Reading a Nanobody Interface on a Helix-Turn-Helix Protein

The surface this nanobody covers is mostly helical, with nonpolar side chains lying among charged ones and loops nearby. It belongs to a helix-turn-helix DNA binding domain protein from Micrococcaceae.

Target sequence: MTVTVEQLEQALTTLDQVVAAVNIGRGSMVASYGHRTSSGSQEHAPLPVDVDLIDKKVAAHRLLMDRALRIALETNQPLTGRDVHSLTNYLYARAPWIVAQLWGLDFYKAVVEHTNGLDNARTRREPKVFAGRCAECDTDLYAVKGQPEARCGTCSATYEVLAWRDFARKHYGNYIGTPTDLSRKLSTPEYGIQVTADRIRKWAQRDKLERANPATNETGQPIPPAYRLNDVRDLYHNARRTPLEGRTA

Starting nanobody: QVQLQESGGGLVQAGGSLRLSCAVSGSIFGLIIVDWYRQAPGKQRELVASLITTGSTLYADSVKGRFTITRDNAKNTVYLQMNSLKPEDTAVYYCHALGYDLDYDDDEAEYWGQGTQVTVSS

In silico complex, binder last:
Amino acid sequence: MTVTVEQLEQALTTLDQVVAAVNIGRGSMVASYGHRTSSGSQEHAPLPVDVDLIDKKVAAHRLLMDRALRIALETNQPLTGRDVHSLTNYLYARAPWIVAQLWGLDFYKAVVEHTNGLDNARTRREPKVFAGRCAECDTDLYAVKGQPEARCGTCSATYEVLAWRDFARKHYGNYIGTPTDLSRKLSTPEYGIQVTADRIRKWAQRDKLERANPATNETGQPIPPAYRLNDVRDLYHNARRTPLEGRTA
Amino acid sequence: QVQLQESGGGLVQAGGSLRLSCAVSGSIFGLIIVDWYRQAPGKQRELVASLITTGSTLYADSVKGRFTITRDNAKNTVYLQMNSLKPEDTAVYYCHALGYDLDYDDDEAEYWGQGTQVTVSS
């Protein structure tokens, strides 16, 4: 089995983006600890460092540094920087040469493994949001706040989160249901979104959701309000994120 | 606050040996690599040896077989053993480290020592 230039280039781009989305400083520690149930004493304690997340970020950096330095010394082509972004760019530019090496496949696998480990460790802290459906295999795509791309778990295709969410909203979100219907459907493994019917009703009461069904049936009798699934998804996502800026590799 | 302190430089005759030390102090939680660089008068600073903290070592061709980089984790110190010294090895030697320092920022931070002079006489 071999790796293609495009596969390695994409893997390096994805790792760079995942590392950039990880914040392990004091601000990140406070955000990670800030999910509370009303215990006042926990709000005054300093948060411990997330050792698992730190170890994974450090391990990814060491992987890139070791490989880039070996290439620089072997080929007499010096590094342009020692940060993760500079190292991934250095390796990206040399992907055709790397895939031809006996160790090229193993390096590709290590990059993917570290990316997945770091991404999984980060996402255990934040709820995932629906990012769209894979154009190739129709698998649902999920991403967390700050993740620039979503990768299909079935076919490994990647999509920019904001662009794909906009496309998917326009093309896939036609289901209409009552708040109870939407709460049930969104909570299934197919969608994986935890939102209560009461929360949906409150959004509607505050004019954040537009009714998607007629107010009366054919005989003029009132029918309960129903809403578009995709509108509820958008509100769920907005409640949990700062808008992504146009980050691309 | 991370600080790097070099020691062990000095004057030595060609063919002799020196051991440089780089003591890493302060709150560093994710050391990536420790390097030795050198800079001779009128020349650009060049990489001499690297120790990636997983144990990998790398050397410039001009010092392979003569220099050895090692680490003492208990003392948080990196050593450069320099054997069979040549006049061409005369330079200021700098310790350099890359790592993460939680107390200031979660970005990568580079740390440089002040340098230690090595002079190899003919």

All structures and outcomes here are computed, and none has been tested by experiment. Numbering runs sequentially along each chain and follows no antibody scheme. The binder's recognition loops are CDR1, CDR2 and CDR3. Each step is made on, and compared with, the current lead, initially the starting nanobody.

Assume we change the binder's Ile33 to Pro and Tyr59 to Arg. Is binding predicted to drop?

Result: Yes, it is predicted to drop sharply. In CDR1, Ile33 rests against the target's Met65, while Tyr59 in CDR2 only grazes target Leu73. The variant cannot be placed reliably on the target. Proline restricts the backbone and may distort CDR1, but either change could be responsible, and neither is kept.

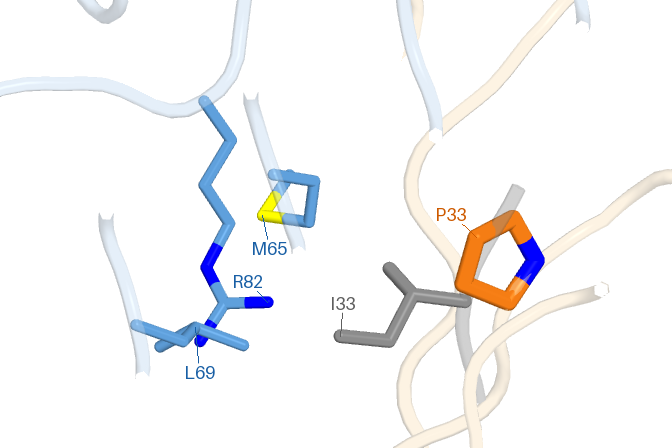
Ile33 to Pro, laid onto the earlier pose near target Met65, Leu69 and Arg82, with the old side chain gray, the new one orange and target residues blue. Here and below, any dashes link polar atoms that lie close in one sampled model; only those that persist from model to model count as bonds in the text.

Would Ile52 to Arg and Leu58 to Glu, both in CDR2, likely compromise the binder's hold?

Result: Yes, the predicted hold suffers badly. Ile52 lies against target Arg62, Met65 and Asp66, and Leu58 against Leu69, Arg70 and Leu73. No dependable binding arrangement emerges for the variant. Although opposite charges are nearby, covering methionine and leucines with charged groups is probably costly. The current lead stands.

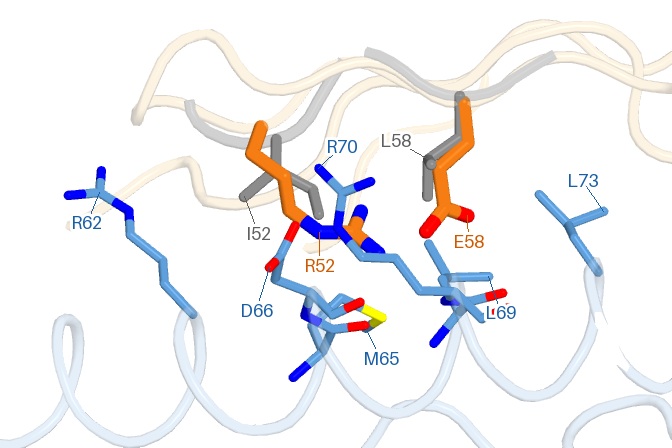
Ile52 to Arg and Leu58 to Glu, laid onto the earlier pose near target Met65, Asp66, Leu69 and Arg70.

Would the nanobody bind better or worse after Ile32 to Leu?

Result: Far worse, by prediction. Ile32 nestles among target Val58, His61, Arg62 and Met65, and with leucine the binder's placement becomes uncertain. The two side chains are equal in size but branch at different carbons, so this site appears sensitive to shape. Isoleucine stays.

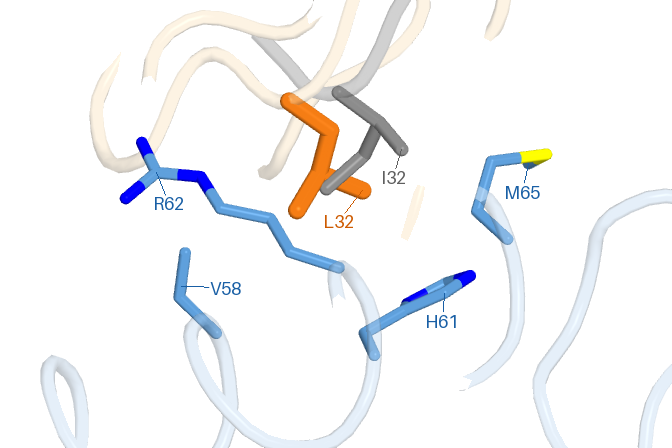
Ile32 to Leu, among target Val58, His61, Arg62 and Met65.

How would you rate Glu110 to Ser for affinity: positive, negative or null?

Result: Null is the prediction. Neither side chain at this CDR3 position makes lasting contact with the target, which may explain why losing the charge matters little even though the binder shifts. The change is not adopted.

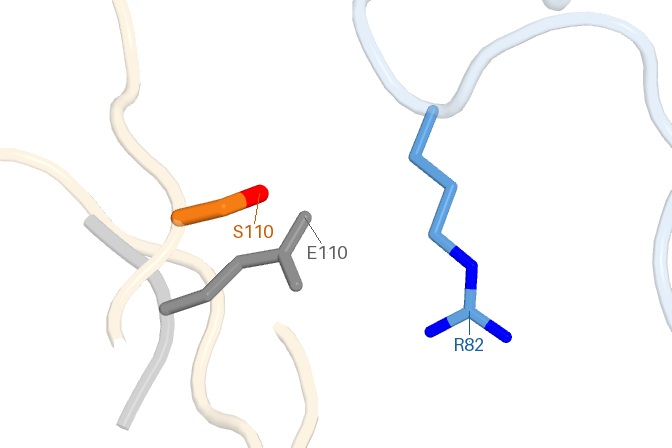
Glu110 to Ser, shown with target Arg82.

Suppose Glu108 to Asp and Glu110 to Phe are introduced into CDR3. Is binding predicted to fall?

Result: Yes, it is predicted to fall. Asp108 still meets target His61 and Asp83 but lacks the glutamate's hydrogen bond to the backbone of target Val84. Phe110 finds no steady partner. The binder moves, and its Asp106 loses a hydrogen bond to the backbone of target Ile24. These losses may add up, and both changes are dropped.

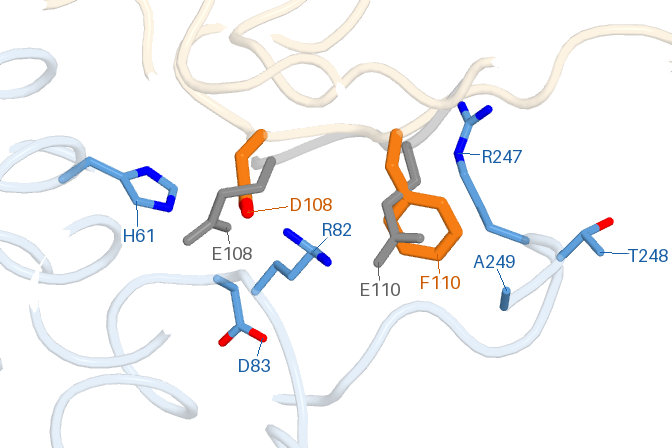
Glu108 to Asp and Glu110 to Phe, with the old binder laid onto the new pose near target His61, Arg82 and Asp83.

Would Ile33 to Gly with Glu110 to Lys likely loosen the binder's grip?

Result: Yes, a looser grip is expected. Glycine gives up the contact with target Met65, and position 110 remains unengaged. The binder resettles, bringing its Ile52 against target Leu69. Lost nonpolar cover on Met65 is a plausible cause, though the charge reversal may contribute. The current lead is unchanged.

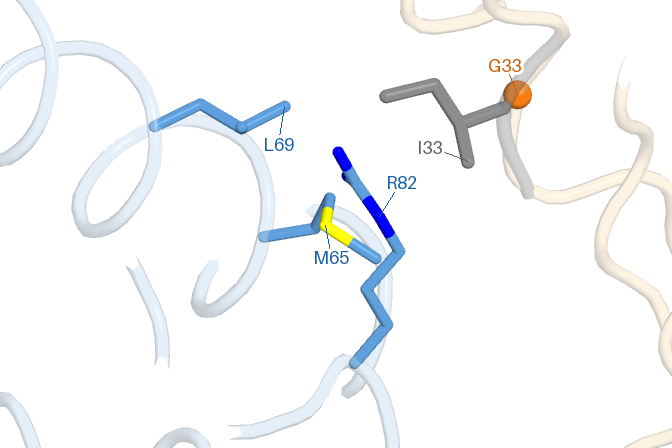
Ile33 to Gly, near target Met65, Leu69 and Arg82.

Would binding be better or worse after Asp103 to Ala in CDR3?

Result: Neither, it is predicted to be similar. Position 103 has no lasting target contact before or after. The binder's Leu102 leaves target Val49 as the complex adjusts, suggesting that this contact contributes little. Asp103 is retained.

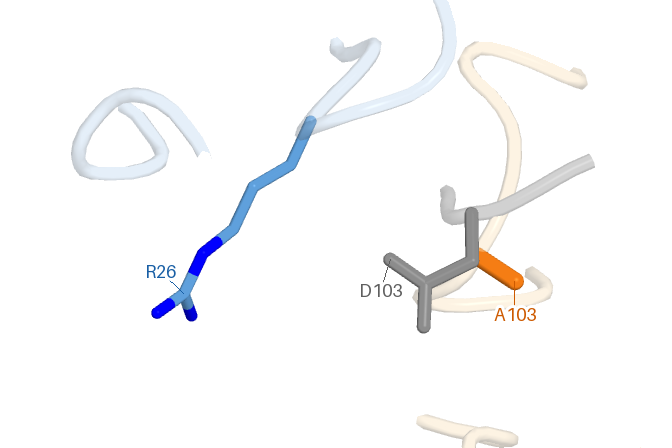
Asp103 to Ala, with target Arg26 and the old binder laid onto the new pose.

Taken together, are the binder changes Ser56 to Trp and Asp106 to Ser positive, negative or null for affinity?

Result: Negative, as modelled. Ser56 in CDR2 hydrogen-bonds to target Asp66 and Arg70, whereas tryptophan lies against Arg70 and Leu73 without those bonds. In the shifted complex, binder position 106 trades its contacts with target Asn23, Ile24 and Gly25 for a backbone hydrogen bond to Lys57. Bulk may be a poor substitute for the Ser56 hydroxyl, but the effects cannot be separated. Neither change is kept.

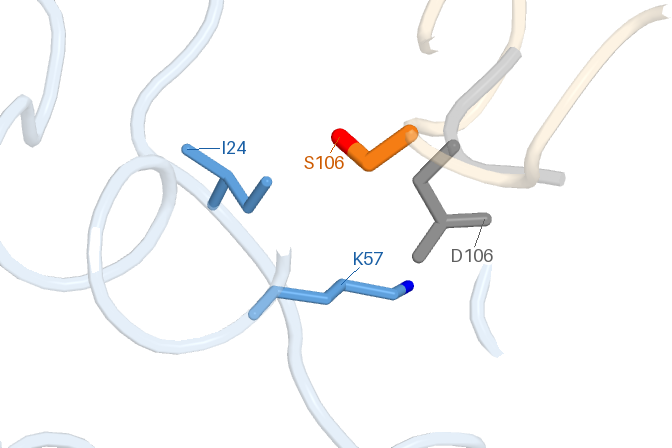
Asp106 to Ser, with the old binder laid onto the new pose near target Ile24 and Lys57.

Assume we change the binder's Glu108 to Pro. Is binding predicted to weaken?

Result: No, it is predicted to stay level. As the binder repositions, proline keeps contact with target His61 but loses Asp83 and the hydrogen bond to Val84. That bond therefore seems dispensable. Removing a negative charge beside Asp83 may offset its loss, a relief that aspartate could not offer earlier. The current lead keeps Glu108.

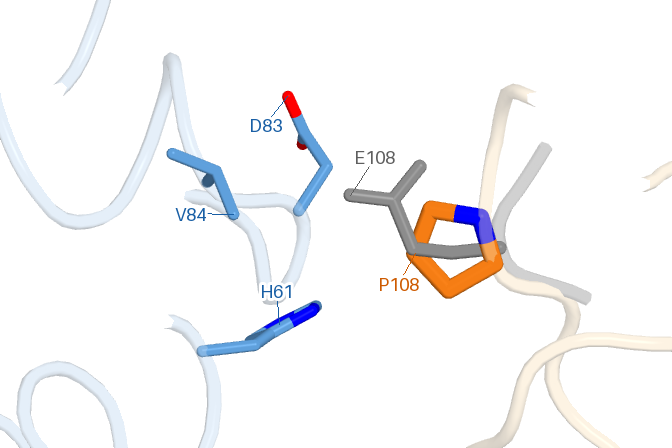
Glu108 to Pro, beside target His61, Asp83 and Val84.

Would Gly30 to Ala, Leu31 to Gly, Ser50 to Thr and Asp106 to Glu likely compromise the binder's hold?

Result: Yes, severely, according to the prediction. In the current lead, Gly30 brushes target Val58 and Ser50 brushes Leu69. The Leu31 backbone hydrogen-bonds to target Arg62, and Asp106 to the backbone of target Ile24. Moving a glycine within CDR1 could reshape the loop, but without a trustworthy model of the variant complex the cause stays open. All four are discarded.

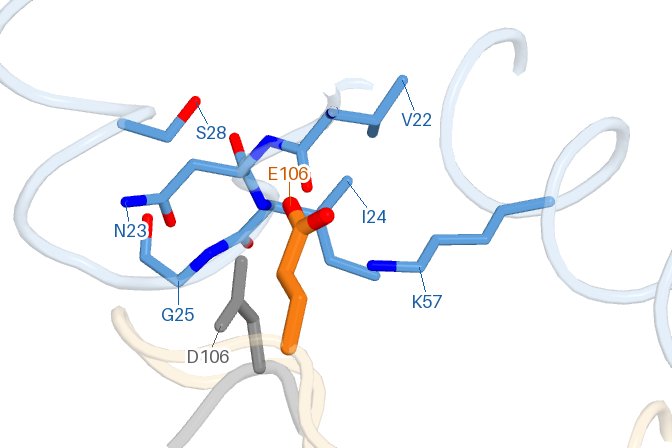
Asp106 to Glu, laid onto the earlier pose near target Asn23, Ile24, Gly25 and Lys57.

Would the nanobody bind better or worse after Phe29 to Tyr, Leu98 to Tyr, Asp105 to Gly and Asp107 to Glu?

Result: Better, by prediction, and this becomes the current lead. Tyr29 in CDR1 keeps a ring against target Ile54 and adds a hydrogen bond to Asp55. Tyr98 in CDR3 retains target Arg82 and also reaches His61. Gly105 and Glu107, at previously unengaged positions, only skim target Arg26. The binder shifts, and its Asp106 loses target Asn23 and the bond to Ile24. The tyrosines look like useful additions, though neither is tested alone.

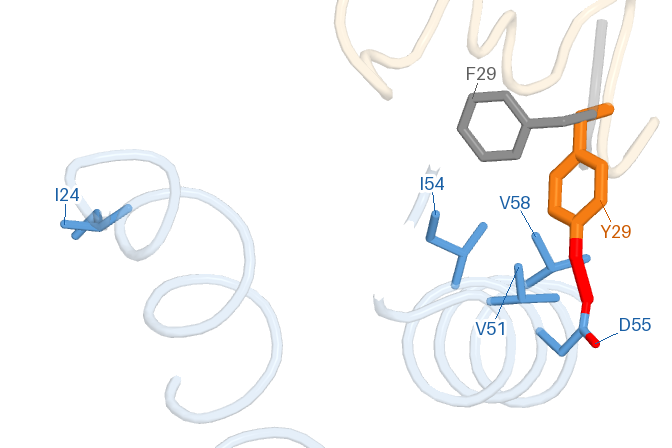
Phe29 to Tyr, near target Val51, Ile54, Asp55 and Val58.

How would you rate Ile52 to Val in CDR2: positive, negative or null for affinity?

Result: Positive is the prediction, and Val52 joins the current lead. After the previous step, Ile52 only grazes target Met65, Asp66 and Leu69. Valine, one carbon smaller, sits against all three, and the binder's Asp106 gains a salt bridge to target Arg26. Trimming the side chain probably lets the loop settle more snugly on the helix.

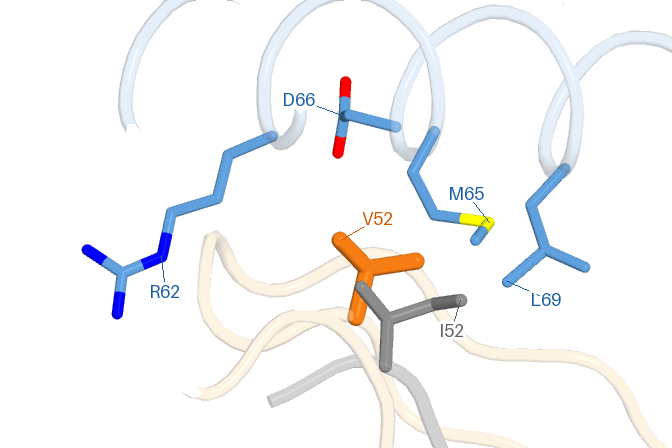
Ile52 to Val, beside target Arg62, Met65, Asp66 and Leu69.

Suppose the binder now receives Ser56 to Thr and Asp106 to Tyr. Is binding predicted to drop?

Result: No, it is predicted to rise, and both changes carry forward. Thr56 preserves the hydrogen bonds to target Asp66 and Arg70 and, with a methyl group added, also leans on Arg70. Tyr106 gives up salt bridges to target Arg26 and Lys57 but covers Val49 as well as Ile54. The binder's Ile33 reaches target Arg82 in the adjusted complex. Together, the added close contacts apparently outweigh the lost charge pairs.

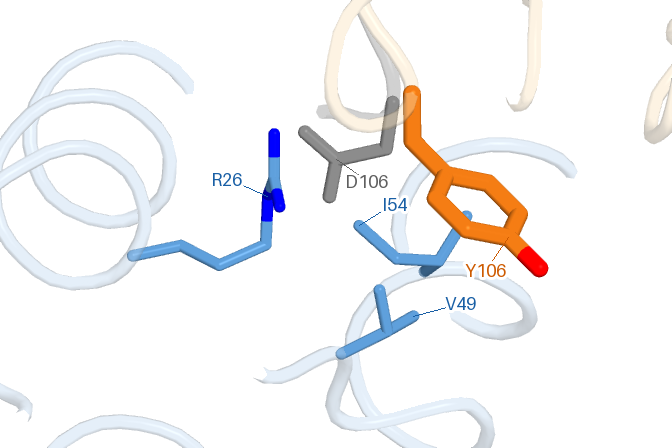
Asp106 to Tyr, with the old binder laid onto the new pose near target Arg26, Val49 and Ile54.

Would Tyr29 to Ile, Ile32 to Val, Tyr104 to Phe and Gly105 to Tyr likely weaken the binder's hold?

Result: Yes, a weaker hold is computed. Ile29 keeps target Ile54 but cannot hydrogen-bond to Asp55. In the altered fit, Val32 retains target His61 and Met65 and adds Arg62. Position 104 stays unengaged, and Tyr105 merely brushes target Arg26. The missing Asp55 bond is a reasonable suspect, though unproven, and the current lead stands.

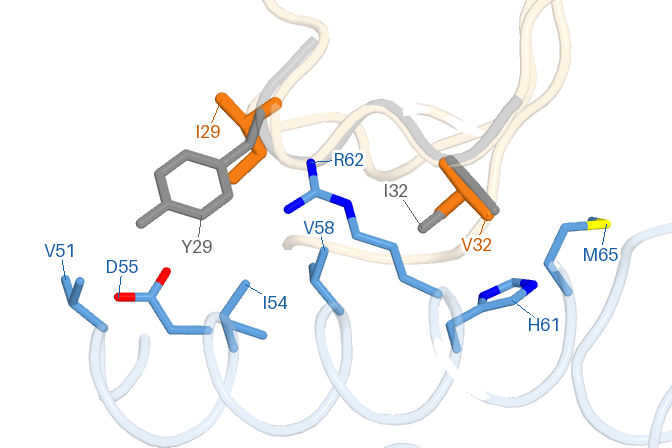
Ile32 to Val and Tyr29 to Ile, near target Ile54, Asp55, His61, Arg62 and Met65.

Would the nanobody bind better or worse after Ile33 to Ala, Tyr98 to Leu, Tyr106 to Leu and Glu107 to Asp?

Result: Worse, as modelled. Ala33 loses target Arg82 and scarcely reaches Met65, while Leu98 loses target Asp83. Leu106 keeps target Ile54, exchanges Val49 for Arg26 and forms a backbone hydrogen bond to Lys57. Asp107 remains marginal. Elsewhere, the binder's Ile32 and Leu58 gain contacts, but its Val52 leaves target Met65 and Leu69, and its Thr54 loses a hydrogen bond to Asp66. Shrinking several side chains together seems to unseat part of CDR2. None is kept.

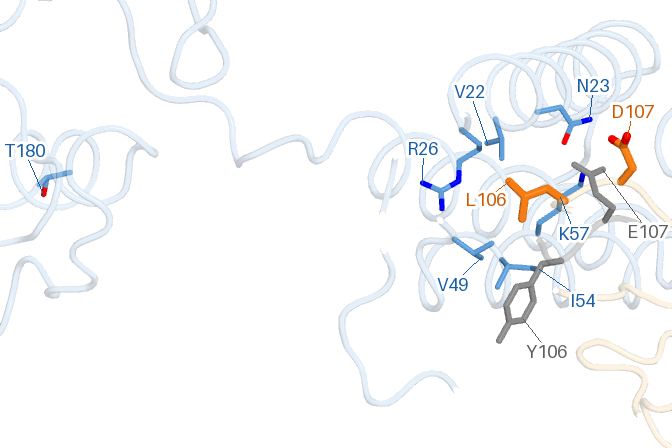
Tyr106 to Leu and Glu107 to Asp, near target Asn23, Arg26, Val49, Ile54 and Lys57.

Is Tyr98 to Asp with Gly105 to Arg, both in CDR3, positive, negative or null for affinity?

Result: Negative is the expectation. Asp98 forms a salt bridge with target Arg82 but surrenders the ring's broad contact across His61, Arg82 and Asp83. With the binder repositioned, Arg105 gains a backbone hydrogen bond to target Arg26. The new polar links may not repay the loss of the ring, and placing one arginine near another could also cost something. Both changes are set aside.

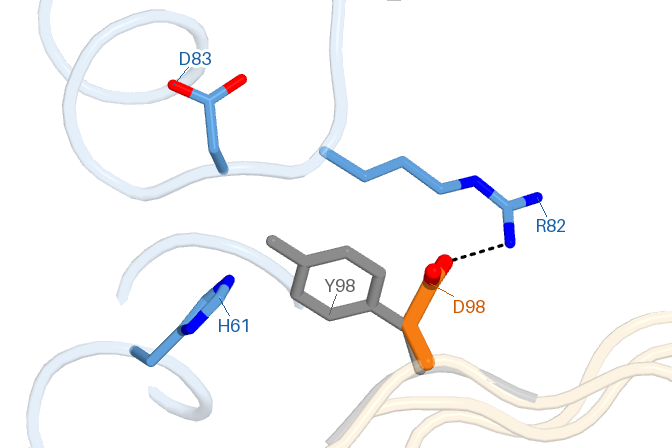
Tyr98 to Asp, beside target His61, Arg82 and Asp83.

Assume the binder takes Tyr98 to Phe and Tyr106 to Arg. Is binding predicted to decline?

Result: No, it is predicted to stay about the same, so the current lead remains. Phe98 keeps the contacts with target His61, Arg82 and Asp83, suggesting that the ring matters more than the hydroxyl. Arg106 leaves target Val49 and Ile54 for Ile24 and Gly25, and the binder's Glu108 regains its hydrogen bond to target Val84. Gains and losses may cancel.

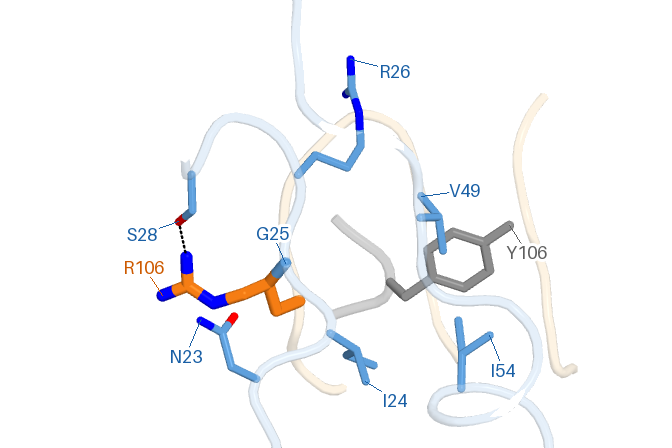
Tyr106 to Arg, near target Ile24, Gly25, Val49 and Ile54.

The best design overall carries Phe29 to Tyr, Ile52 to Val, Ser56 to Thr, Leu98 to Tyr, Asp105 to Gly, Asp106 to Tyr and Asp107 to Glu. It is predicted to bind far better than the starting nanobody, and its interface is modelled with confidence.

Final sequence: QVQLQESGGGLVQAGGSLRLSCAVSGSIYGLIIVDWYRQAPGKQRELVASLVTTGTTLYADSVKGRFTITRDNAKNTVYLQMNSLKPEDTAVYYCHAYGYDLDYGYEEAEYWGQGTQVTVSS

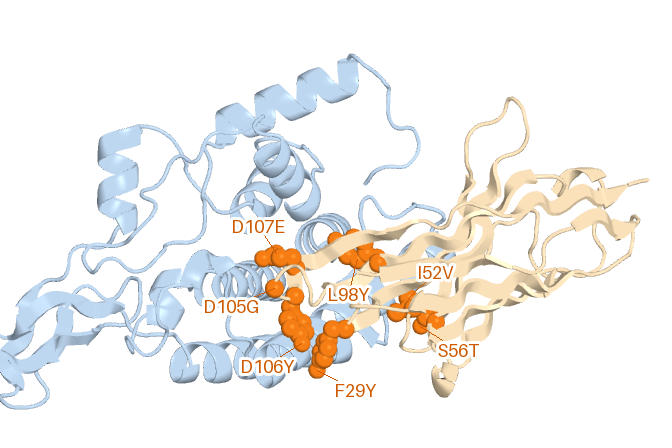
The whole final complex, with the target pale blue, the binder pale orange and side chains that differ from the start as orange spheres.

What does this target want from a binder? The predictions favor closely fitted nonpolar side chains over the helix bearing its His61, Met65, Leu69 and Leu73, supplied by the binder's Ile32, Ile33, Val52 and Leu58. Single changes give the clearest evidence: isoleucine is preferred to leucine at 32, and valine to isoleucine at 52.

Around that core, they favor a binder tyrosine at 29 for target Ile54 and Asp55, a small hydroxyl side chain at 56 for target Asp66 and Arg70, and an aromatic ring at 98 for target His61, Arg82 and Asp83, each inferred from combined changes. Tyrosine suits position 106, though arginine appears tolerated. The modelled interface also retains the binder's Asp35 salt bridge to target Arg82, its Leu31 backbone and Thr53 bonds to target Arg62, and its Tyr100 against target Lys57, Val58 and His61.

The predictions disfavor designs that put charges at binder positions 52 and 58, proline or very small residues at 33, a bulky ring at 56 or aspartate at 98. Across this surface, they tend to reward a close fit that preserves hydrogen bonds more than an extra salt bridge.